# Shaping a nanobody against phosphoenolpyruvate–glycerone phosphotransferase

How can a binder cover oily side chains that lie among charged ones, when burying a charge costs energy? This problem arises at a mostly helical site on the target, bacterial phosphoenolpyruvate–glycerone phosphotransferase.

Target sequence: MFKKENSYSKIKKIMKSIVKELEEKRDYLNRLDGEIGDGDHGRTITNAFKKAQEVLLESESGREDEARLSCENADLGTLLKGIGRTIAFSTGAAAGPLYGTAFIEAGKATEGKEELQLEDWAKLTEAAEAGIIKRGRGKVGEKTMLDTLHPMVEALKEMLAQNKPLKEALRRAKEAAREGMESTREMVSKRGRSSRLGERTKGHIDPGAASTYYIIEAIIGTCLQIW

Starting nanobody: EVQLVESGGGLVQPGGSLRLSCTASGMTSNLYIMGWYRQAPGNQRELAATIFSDGGTNYADSVKGRFTISRDKNTVYLQMNSLKPEDTAVYYCHLDQLINFFRPEEYWGQGTQVTVSS

Modelled complex:
């Protein structure tokens, strides 16, 4: 029987799982990106999350400045915002600011929370989606990370409306995210240079959609194990 | 204490070039973003170009291909070629460094005027 863990301990476990999953998928994500882009998506996102993990660990204890919080005492929302900022600082690639924004908005939606109920999950994921839309100006159906994230948001809202247990809702949300990722295989890219290729962009899962799924899988998988 | 010292602004004709520089002193973090924002009269300040501590760069669409940001140690340069009247603005050097997990620290230069006019 686990004792109640503080938010820092939970976030450390989540970040460890994310980094592990991204390291395992790095070459695959690079290959997906190589079909349409620069071929470095896996490396770029893995390094950003590794840097966020490093800074999180380096900040465990507070510094001499008593006006500053230590990670050991921070609430979940504050920790998520810090992760988002660090990701956004870690790379100039477009996906970095988008993931950074997602974590910052999730952190704003969970300020003051120690435990997350199903309603909190629906709210934080909806806030993350809204932030990505605003920053990236993309839409669902355009072969992007939103195609992974949106089905998960809708699944959580549906499960909340049906008053389903949290663990069942998280499992459904993970599956919805996977279905969203896989659906990008049949989409035609409508943005950037690849939009000139038209139908030839079909047949490849979007690298951003894939990395988003692996991050979601790691988060939910960890939460199901420790909660 | 971080200080940003800018130089290089001025008046040029359309199609001309300018090179802005900004030197940062007192930096305490190896995780940072430096760059240039610009503000035309009546508009909000907007990003022109940034360079990350790892060397990665980003550009606003309106300047891509014409502006080049680069870094030599603590000095960041913005080479502005093929200047247009719409590039007329005050250009601000910007440093955003992550000192710890909870608090980024932003610093701005005093601004330097770039005017592109006949």
């Amino acid at each position: 029987m686990f004792k109640k863990e503080n938010s820092y301990s939970k976030i450390k476990k989540i970040m460890k799982s994310i980094v592990k999953e991204l390291e395992e998928k790095r070459d695959y994500l690079n290959r997906l990106d190589g079909e349409i882009g620069d071929g470095d998506h896996g490396r770029t996102i893995t390094n950003a999350f590794k840097k966020a993990q490093e800074v999180l660990l380096e900040s465990e204890s507070g510094r001499e400045d008593e006006a500053r919080l230590s990670c050991e005492n921070a609430d979940l929302g504050t920790l998520l915002k810090g992760i988002g900022r660090t990701i956004a600082f870690s790379t100039g690639a477009a996906a970095g600011p988008l993931y950074g924004t997602a974590f910052i908005e999730a952190g704003k939606a969970t300020e003051g929370k120690e435990e997350l109920q199903l309603e909190d999950w629906a709210k934080l994921t909806e806030a993350a989606e809204a932030g990505i839309i605003k920053r990236g100006r993309g839409k669902v159906g355009e072969k992007t990370m939103l195609d992974t994230l949106h089905p998960m948001v809708e699944a959580l809202k549906e499960m909340l409306a049906q008053n389903k247990p949290l663990k069942e809702a998280l499992r459904r949300a993970k599956e919805a995210a996977r279905e969203g990722m896989e659906s990008t295989r049949e989409m035609v890219s409508k943005r950037g240079r690849s939009s000139r290729l038209g139908e030839r962009t079909k047949g490849h899962i979007d690298p951003g959609a894939a990395s988003t799924y692996y991050i979601i899988e790691a988060i939910i998988g960890t939460c199901l194990q420790i909660w | 204490e971080v200080q940003l010292v800018e130089s290089g602004g001025g008046l040029v004709q359309p199609g001309g070039s300018l090179r802005l520089s900004c030197t940062a002193s007192g930096m305490t973090s190896n995780l940072y973003i430096m760059g240039w924002y610009r503000q035309a009269p009546g508009n909000q300040r907007e990003l022109a170009a940034t360079i990350f501590s790892d060397g990665g760069t980003n550009y606003a669409d309106s300047v891509k291909g014409r502006f080049t940001i680069s870094r030599d140690k603590n000095t960041v340069y913005l080479q502005m070629n093929s200047l247009k009247p719409e590039d007329t603005a005050v250009y601000y050097c910007h440093l955003d460094q992550l000192i710890n997990f909870f608090r980024p620290e932003e610093y701005w230069g005093q601004g330097t005027q770039v005017t592109v006019s006949s």

All structures and outcomes here are computed predictions, not measurements. Numbering runs sequentially along each chain rather than by an antibody scheme. Substitutions are always in the nanobody, whose binding loops are CDR1, CDR2 and CDR3. Each design is compared with the template, the best design so far.

## Design 1: F to I at position 52, F to W at position 101

F52 in CDR2 rests on target F89, T91 and G92. F101 in CDR3 lies against target V55, L56, C71, L79, G82 and I83. With these substitutions, would the binder hold more firmly?

Prediction: No, far less firmly. No reliable binding pose emerges. Isoleucine may cover too little, or tryptophan may be too bulky; the effects cannot be separated.

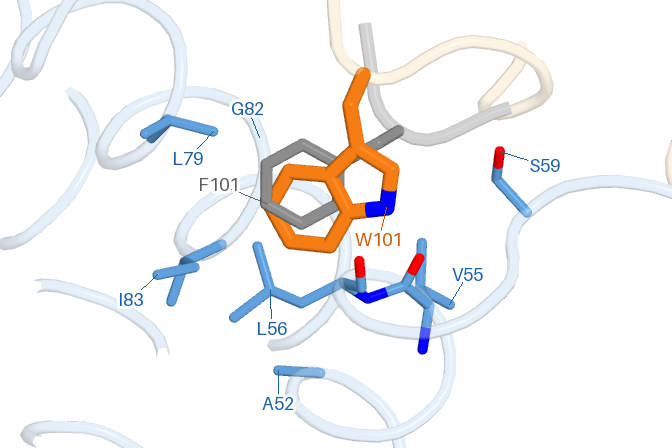
F to W at position 101 near target V55, L56 and I83, with the old side chain gray, the new one orange and target residues blue. Dashes in these pictures mark polar contacts in a single prediction; some don't hold up in repeat predictions, and the text doesn't count them.

## Design 2: N to R at position 30, F to L at position 101

N30 in CDR1 has no lasting contact, while F101 occupies the nonpolar patch around target V55. How would binding shift?

Prediction: It would probably strengthen, and this becomes the template. L101 keeps target V55, L56, G82 and I83, and its backbone hydrogen bond moves from target R85 to S59. Binder F102 gains target L79. R30 finds no steady partner, so leucine's fit is a plausible but unproven cause.

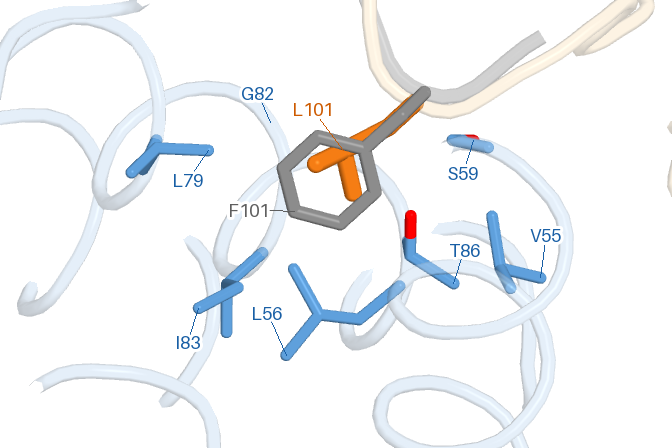
F to L at position 101, with target V55, L56, G82 and I83.

## Design 3: L to H at position 98

L98 in CDR3 sits against target R85, T86 and F89. Would you expect histidine to loosen the hold?

Prediction: Yes, it loosens. H98 keeps R85 and hydrogen-bonds to T86 but loses F89, while binder D96 gains a salt bridge to target R85. The polar gains apparently fail to repay the lost nonpolar contact.

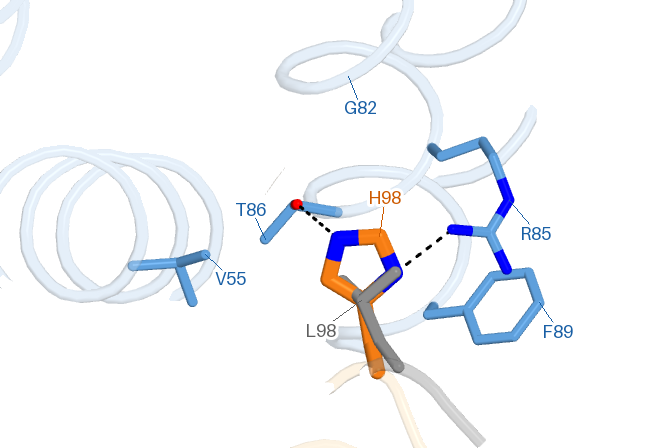
L to H at position 98, with target R85, T86 and F89.

## Design 4: L to D at position 31

L31 in CDR1 leans on target K51. What effect does aspartate have on binding?

Prediction: Very unfavourable, with no dependable pose. Although aspartate could pair with lysine's charge, leucine probably serves by covering its hydrocarbon stem.

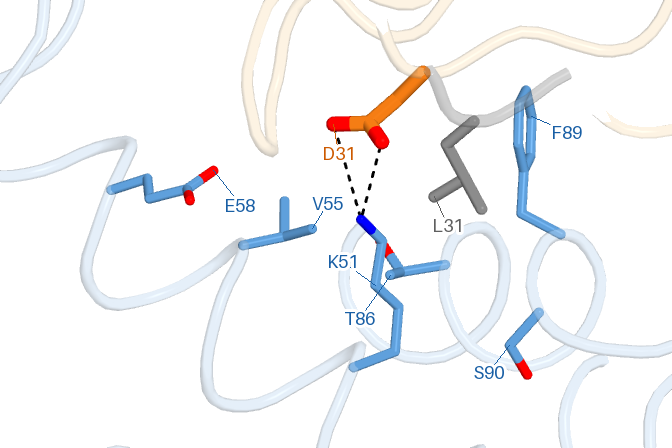
L to D at position 31, with target K51, V55 and F89.

## Design 5: L to F at position 98

The template's L98 meets target R85, T86 and F89. Would phenylalanine give a firmer hold?

Prediction: No, a far weaker one. The binder has no convincing placement. The side chain remains nonpolar, so the ring's size or shape is the likely problem.

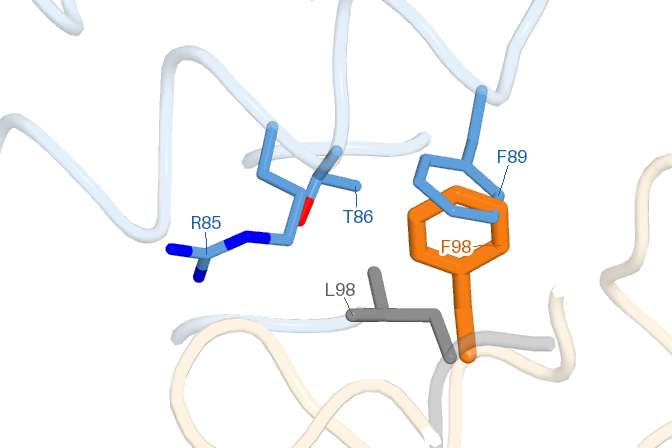
L to F at position 98, laid onto the template's pose beside target R85, T86 and F89.

## Design 6: L to E at position 98

L98's contacts include the positively charged target R85. How would binding shift with glutamate?

Prediction: It would likely weaken sharply, and no trustworthy pose appears. Stripping water from a carboxylate beside target F89 may cost more than attraction to R85 returns.

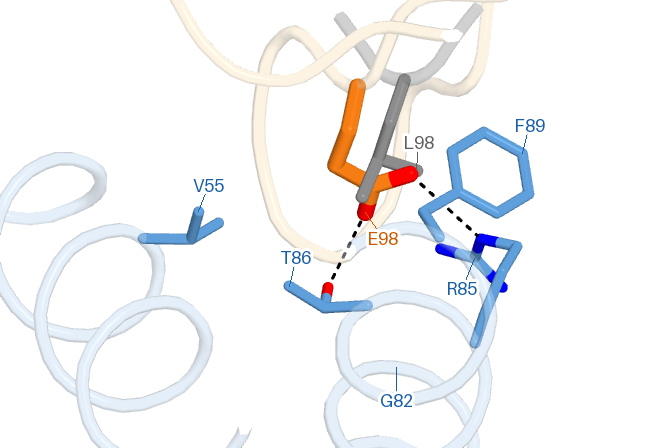
L to E at position 98, with target R85, T86 and F89.

## Design 7: T to A at position 57, L to K at position 101

T57 in CDR2 makes no steady contact; L101 covers target V55, L56, G82 and I83. Would you expect these substitutions to loosen the hold?

Prediction: Yes, greatly. A57 stays unengaged, and K101 only grazes target V55, E58 and T86. Binder F102 trades target A74 for G82. A charge on the oily patch is the likelier cause, though it is not tested alone.

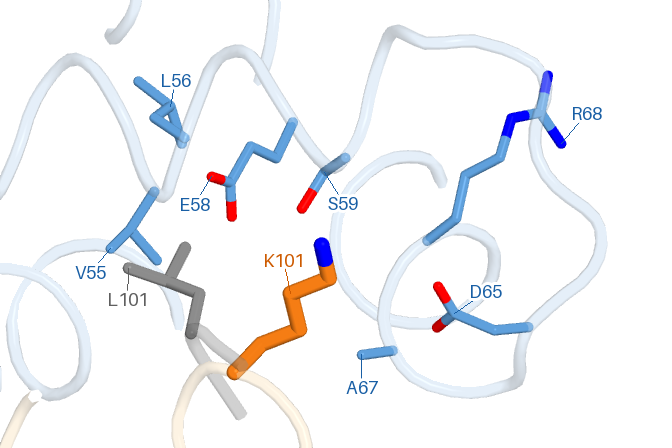
L to K at position 101, with target V55, L56 and E58.

## Design 8: I to L at position 33, T to N at position 57

I33 in CDR1 touches target F89, while T57 has no regular partner. How do these substitutions affect binding?

Prediction: Unfavourably. L33 still reaches F89 and N57 stays unengaged, but binder L31 loses target K51. Either substitution might shift the loops.

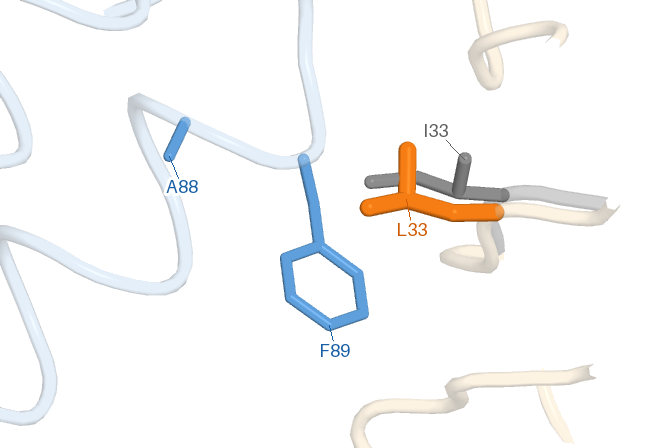
I to L at position 33, with target A88 and F89.

## Design 9: Q to T at position 97

Q97 in CDR3 only brushes target F89. With threonine, would the binder hold more firmly?

Prediction: No, far less firmly, and without a reliable pose. So faint a contact does not explain the loss; glutamine may support the loop's shape.

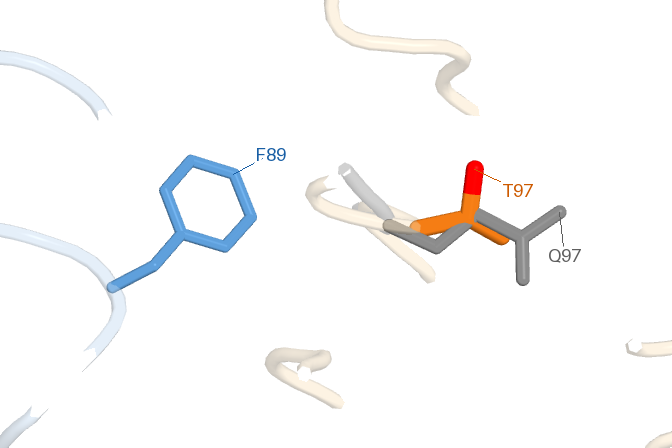
Q to T at position 97, laid onto the template's pose beside target F89.

## Design 10: D to T at position 54, L to V at position 101

D54 in CDR2 rests on target T91, and L101 on the patch around target V55. How would binding shift?

Prediction: It would likely weaken greatly, leaving no credible pose. Valine may be too short for the patch, but losing aspartate could also matter.

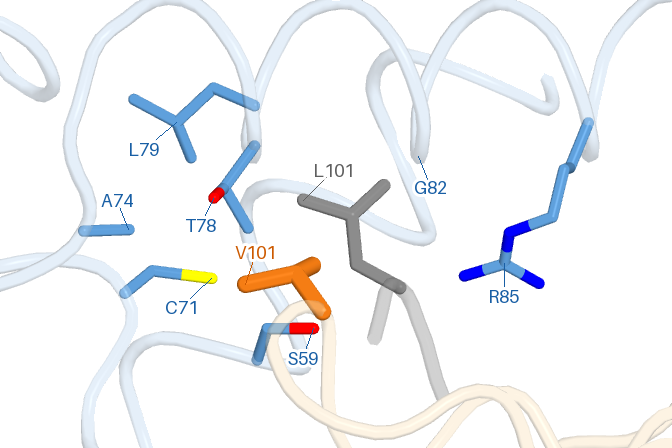
L to V at position 101, with target C71, L79 and G82.

## Design 11: L to Q at position 31

L31 lies against target K51. Would you expect glutamine to loosen the hold?

Prediction: Yes, severely, and no settled pose results. As with aspartate, a polar group seems a poor replacement for leucine's hydrocarbon surface.

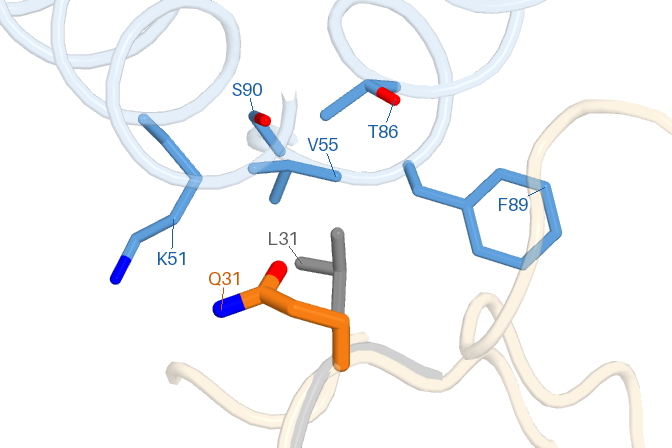
L to Q at position 31, laid onto the template's pose near target K51, V55 and F89.

## Design 12: L to F at position 31

The template retains L31 against target K51. What effect does phenylalanine have?

Prediction: Unfavourable: binding suffers, though less than with the polar replacements. F31 touches target K51 and V55, and binder R30 gains salt bridges to target E54 and E58. These added contacts do not explain the decline.

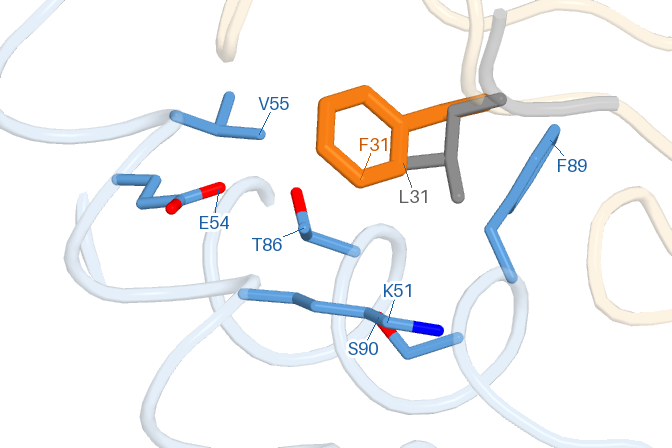
L to F at position 31, with target K51, E54 and V55.

## Design 13: G to T at position 56

G56 in CDR2 has no lasting contact. With threonine, would the binder hold more firmly?

Prediction: Yes, more firmly, and this becomes the template. T56 nestles against target G92 and hydrogen-bonds to its backbone. This new anchor probably outweighs binder F102's loss of target A74.

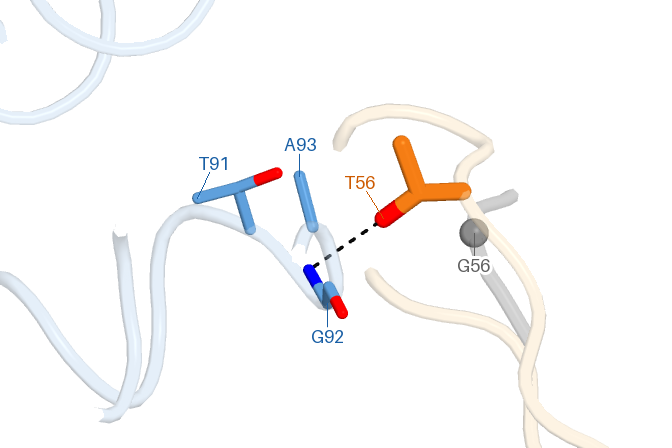
G to T at position 56, with target T91, G92 and A93.

## Design 14: L to F at position 31, with T56 present

In this template, L31 touches target K51 and S90. How would binding shift with phenylalanine?

Prediction: It would likely weaken. F31 exchanges S90 for target V55, and binder F102 regains target A74. Two backgrounds now suggest that leucine's shape fits better than a ring.

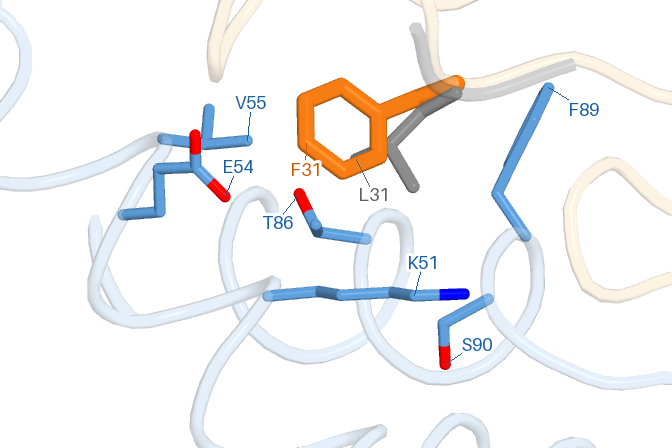
L to F at position 31, with target K51, V55 and S90.

## Design 15: P to V at position 104

P104 in CDR3 rests on target R85. Would you expect valine to loosen the hold?

Prediction: No, it tightens it greatly, and this becomes the template. V104 touches both R85 and target F89, while binder L98 gains target V55. Removing proline's backbone constraint may let the loop settle more snugly.

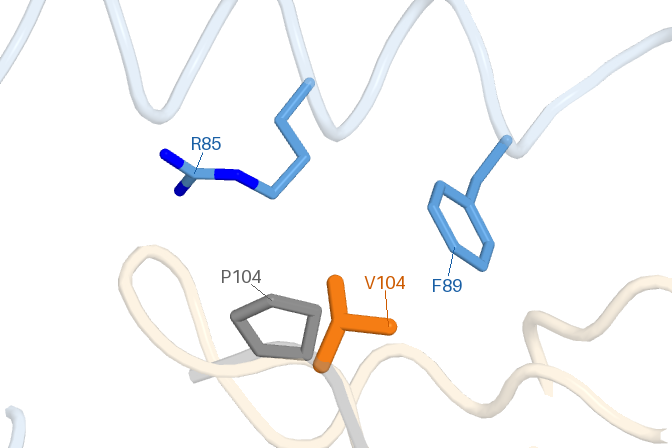
P to V at position 104, with target R85 and F89.

## Design 16: I to P at position 99, F to K at position 102

In CDR3, I99 skims target E64, and F102 covers target S70, C71, T78 and L79. How do these substitutions affect binding?

Prediction: Very unfavourably. P99 has no steady contact. K102 touches target L69 and hydrogen-bonds to the backbones of L69 and S70, while its own backbone bonds to target R85. Binder L101 gains target C71, but L98 loses target V55 and V104 loses target R85. Lost aromatic packing, a proline-distorted loop, or both could be responsible.

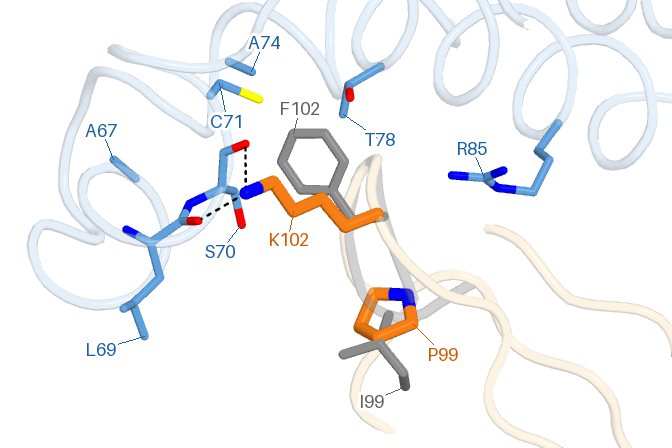
F to K at position 102 and I to P at position 99, with target L69, S70, C71 and T78.

## The overall best design

Design 15 carries R30, T56, L101 and V104. It is predicted to bind far better than the starting nanobody, with a confidently modelled interface.

Its sequence: EVQLVESGGGLVQPGGSLRLSCTASGMTSRLYIMGWYRQAPGNQRELAATIFSDGTTNYADSVKGRFTISRDKNTVYLQMNSLKPEDTAVYYCHLDQLINLFRVEEYWGQGTQVTVSS

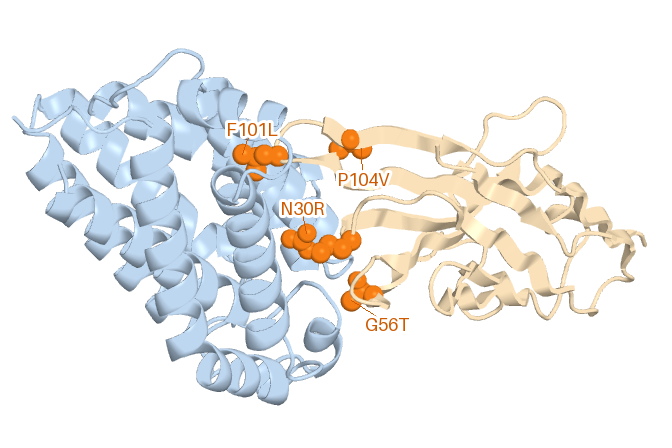
The final complex, with the target pale blue, the binder pale orange and side chains that differ from the start as orange spheres.

## What this target wants

The predictions favour closely fitting nonpolar side chains at the centre. Binder I33, F52, D96, L98 and V104 surround target F89. L101 covers target V55, G82 and I83, while F102 covers target S70, C71, T78 and L79. Leucine is preferred to every alternative tried at 31 and 98, and valine to proline at 104.

Polar groups suit the margins: binder D54 hydrogen-bonds to target T91, T56 and N58 bond to the backbone of target G92, and R103 pairs with target E66.

The predictions argue for keeping Q97 and avoiding polar or aromatic replacements at 31 and 98. Lysine at 101 or 102 and tryptophan or valine at 101 also look risky, although each appears only alongside another substitution. Extra salt bridges do not compensate for what seems to be a poorer nonpolar fit.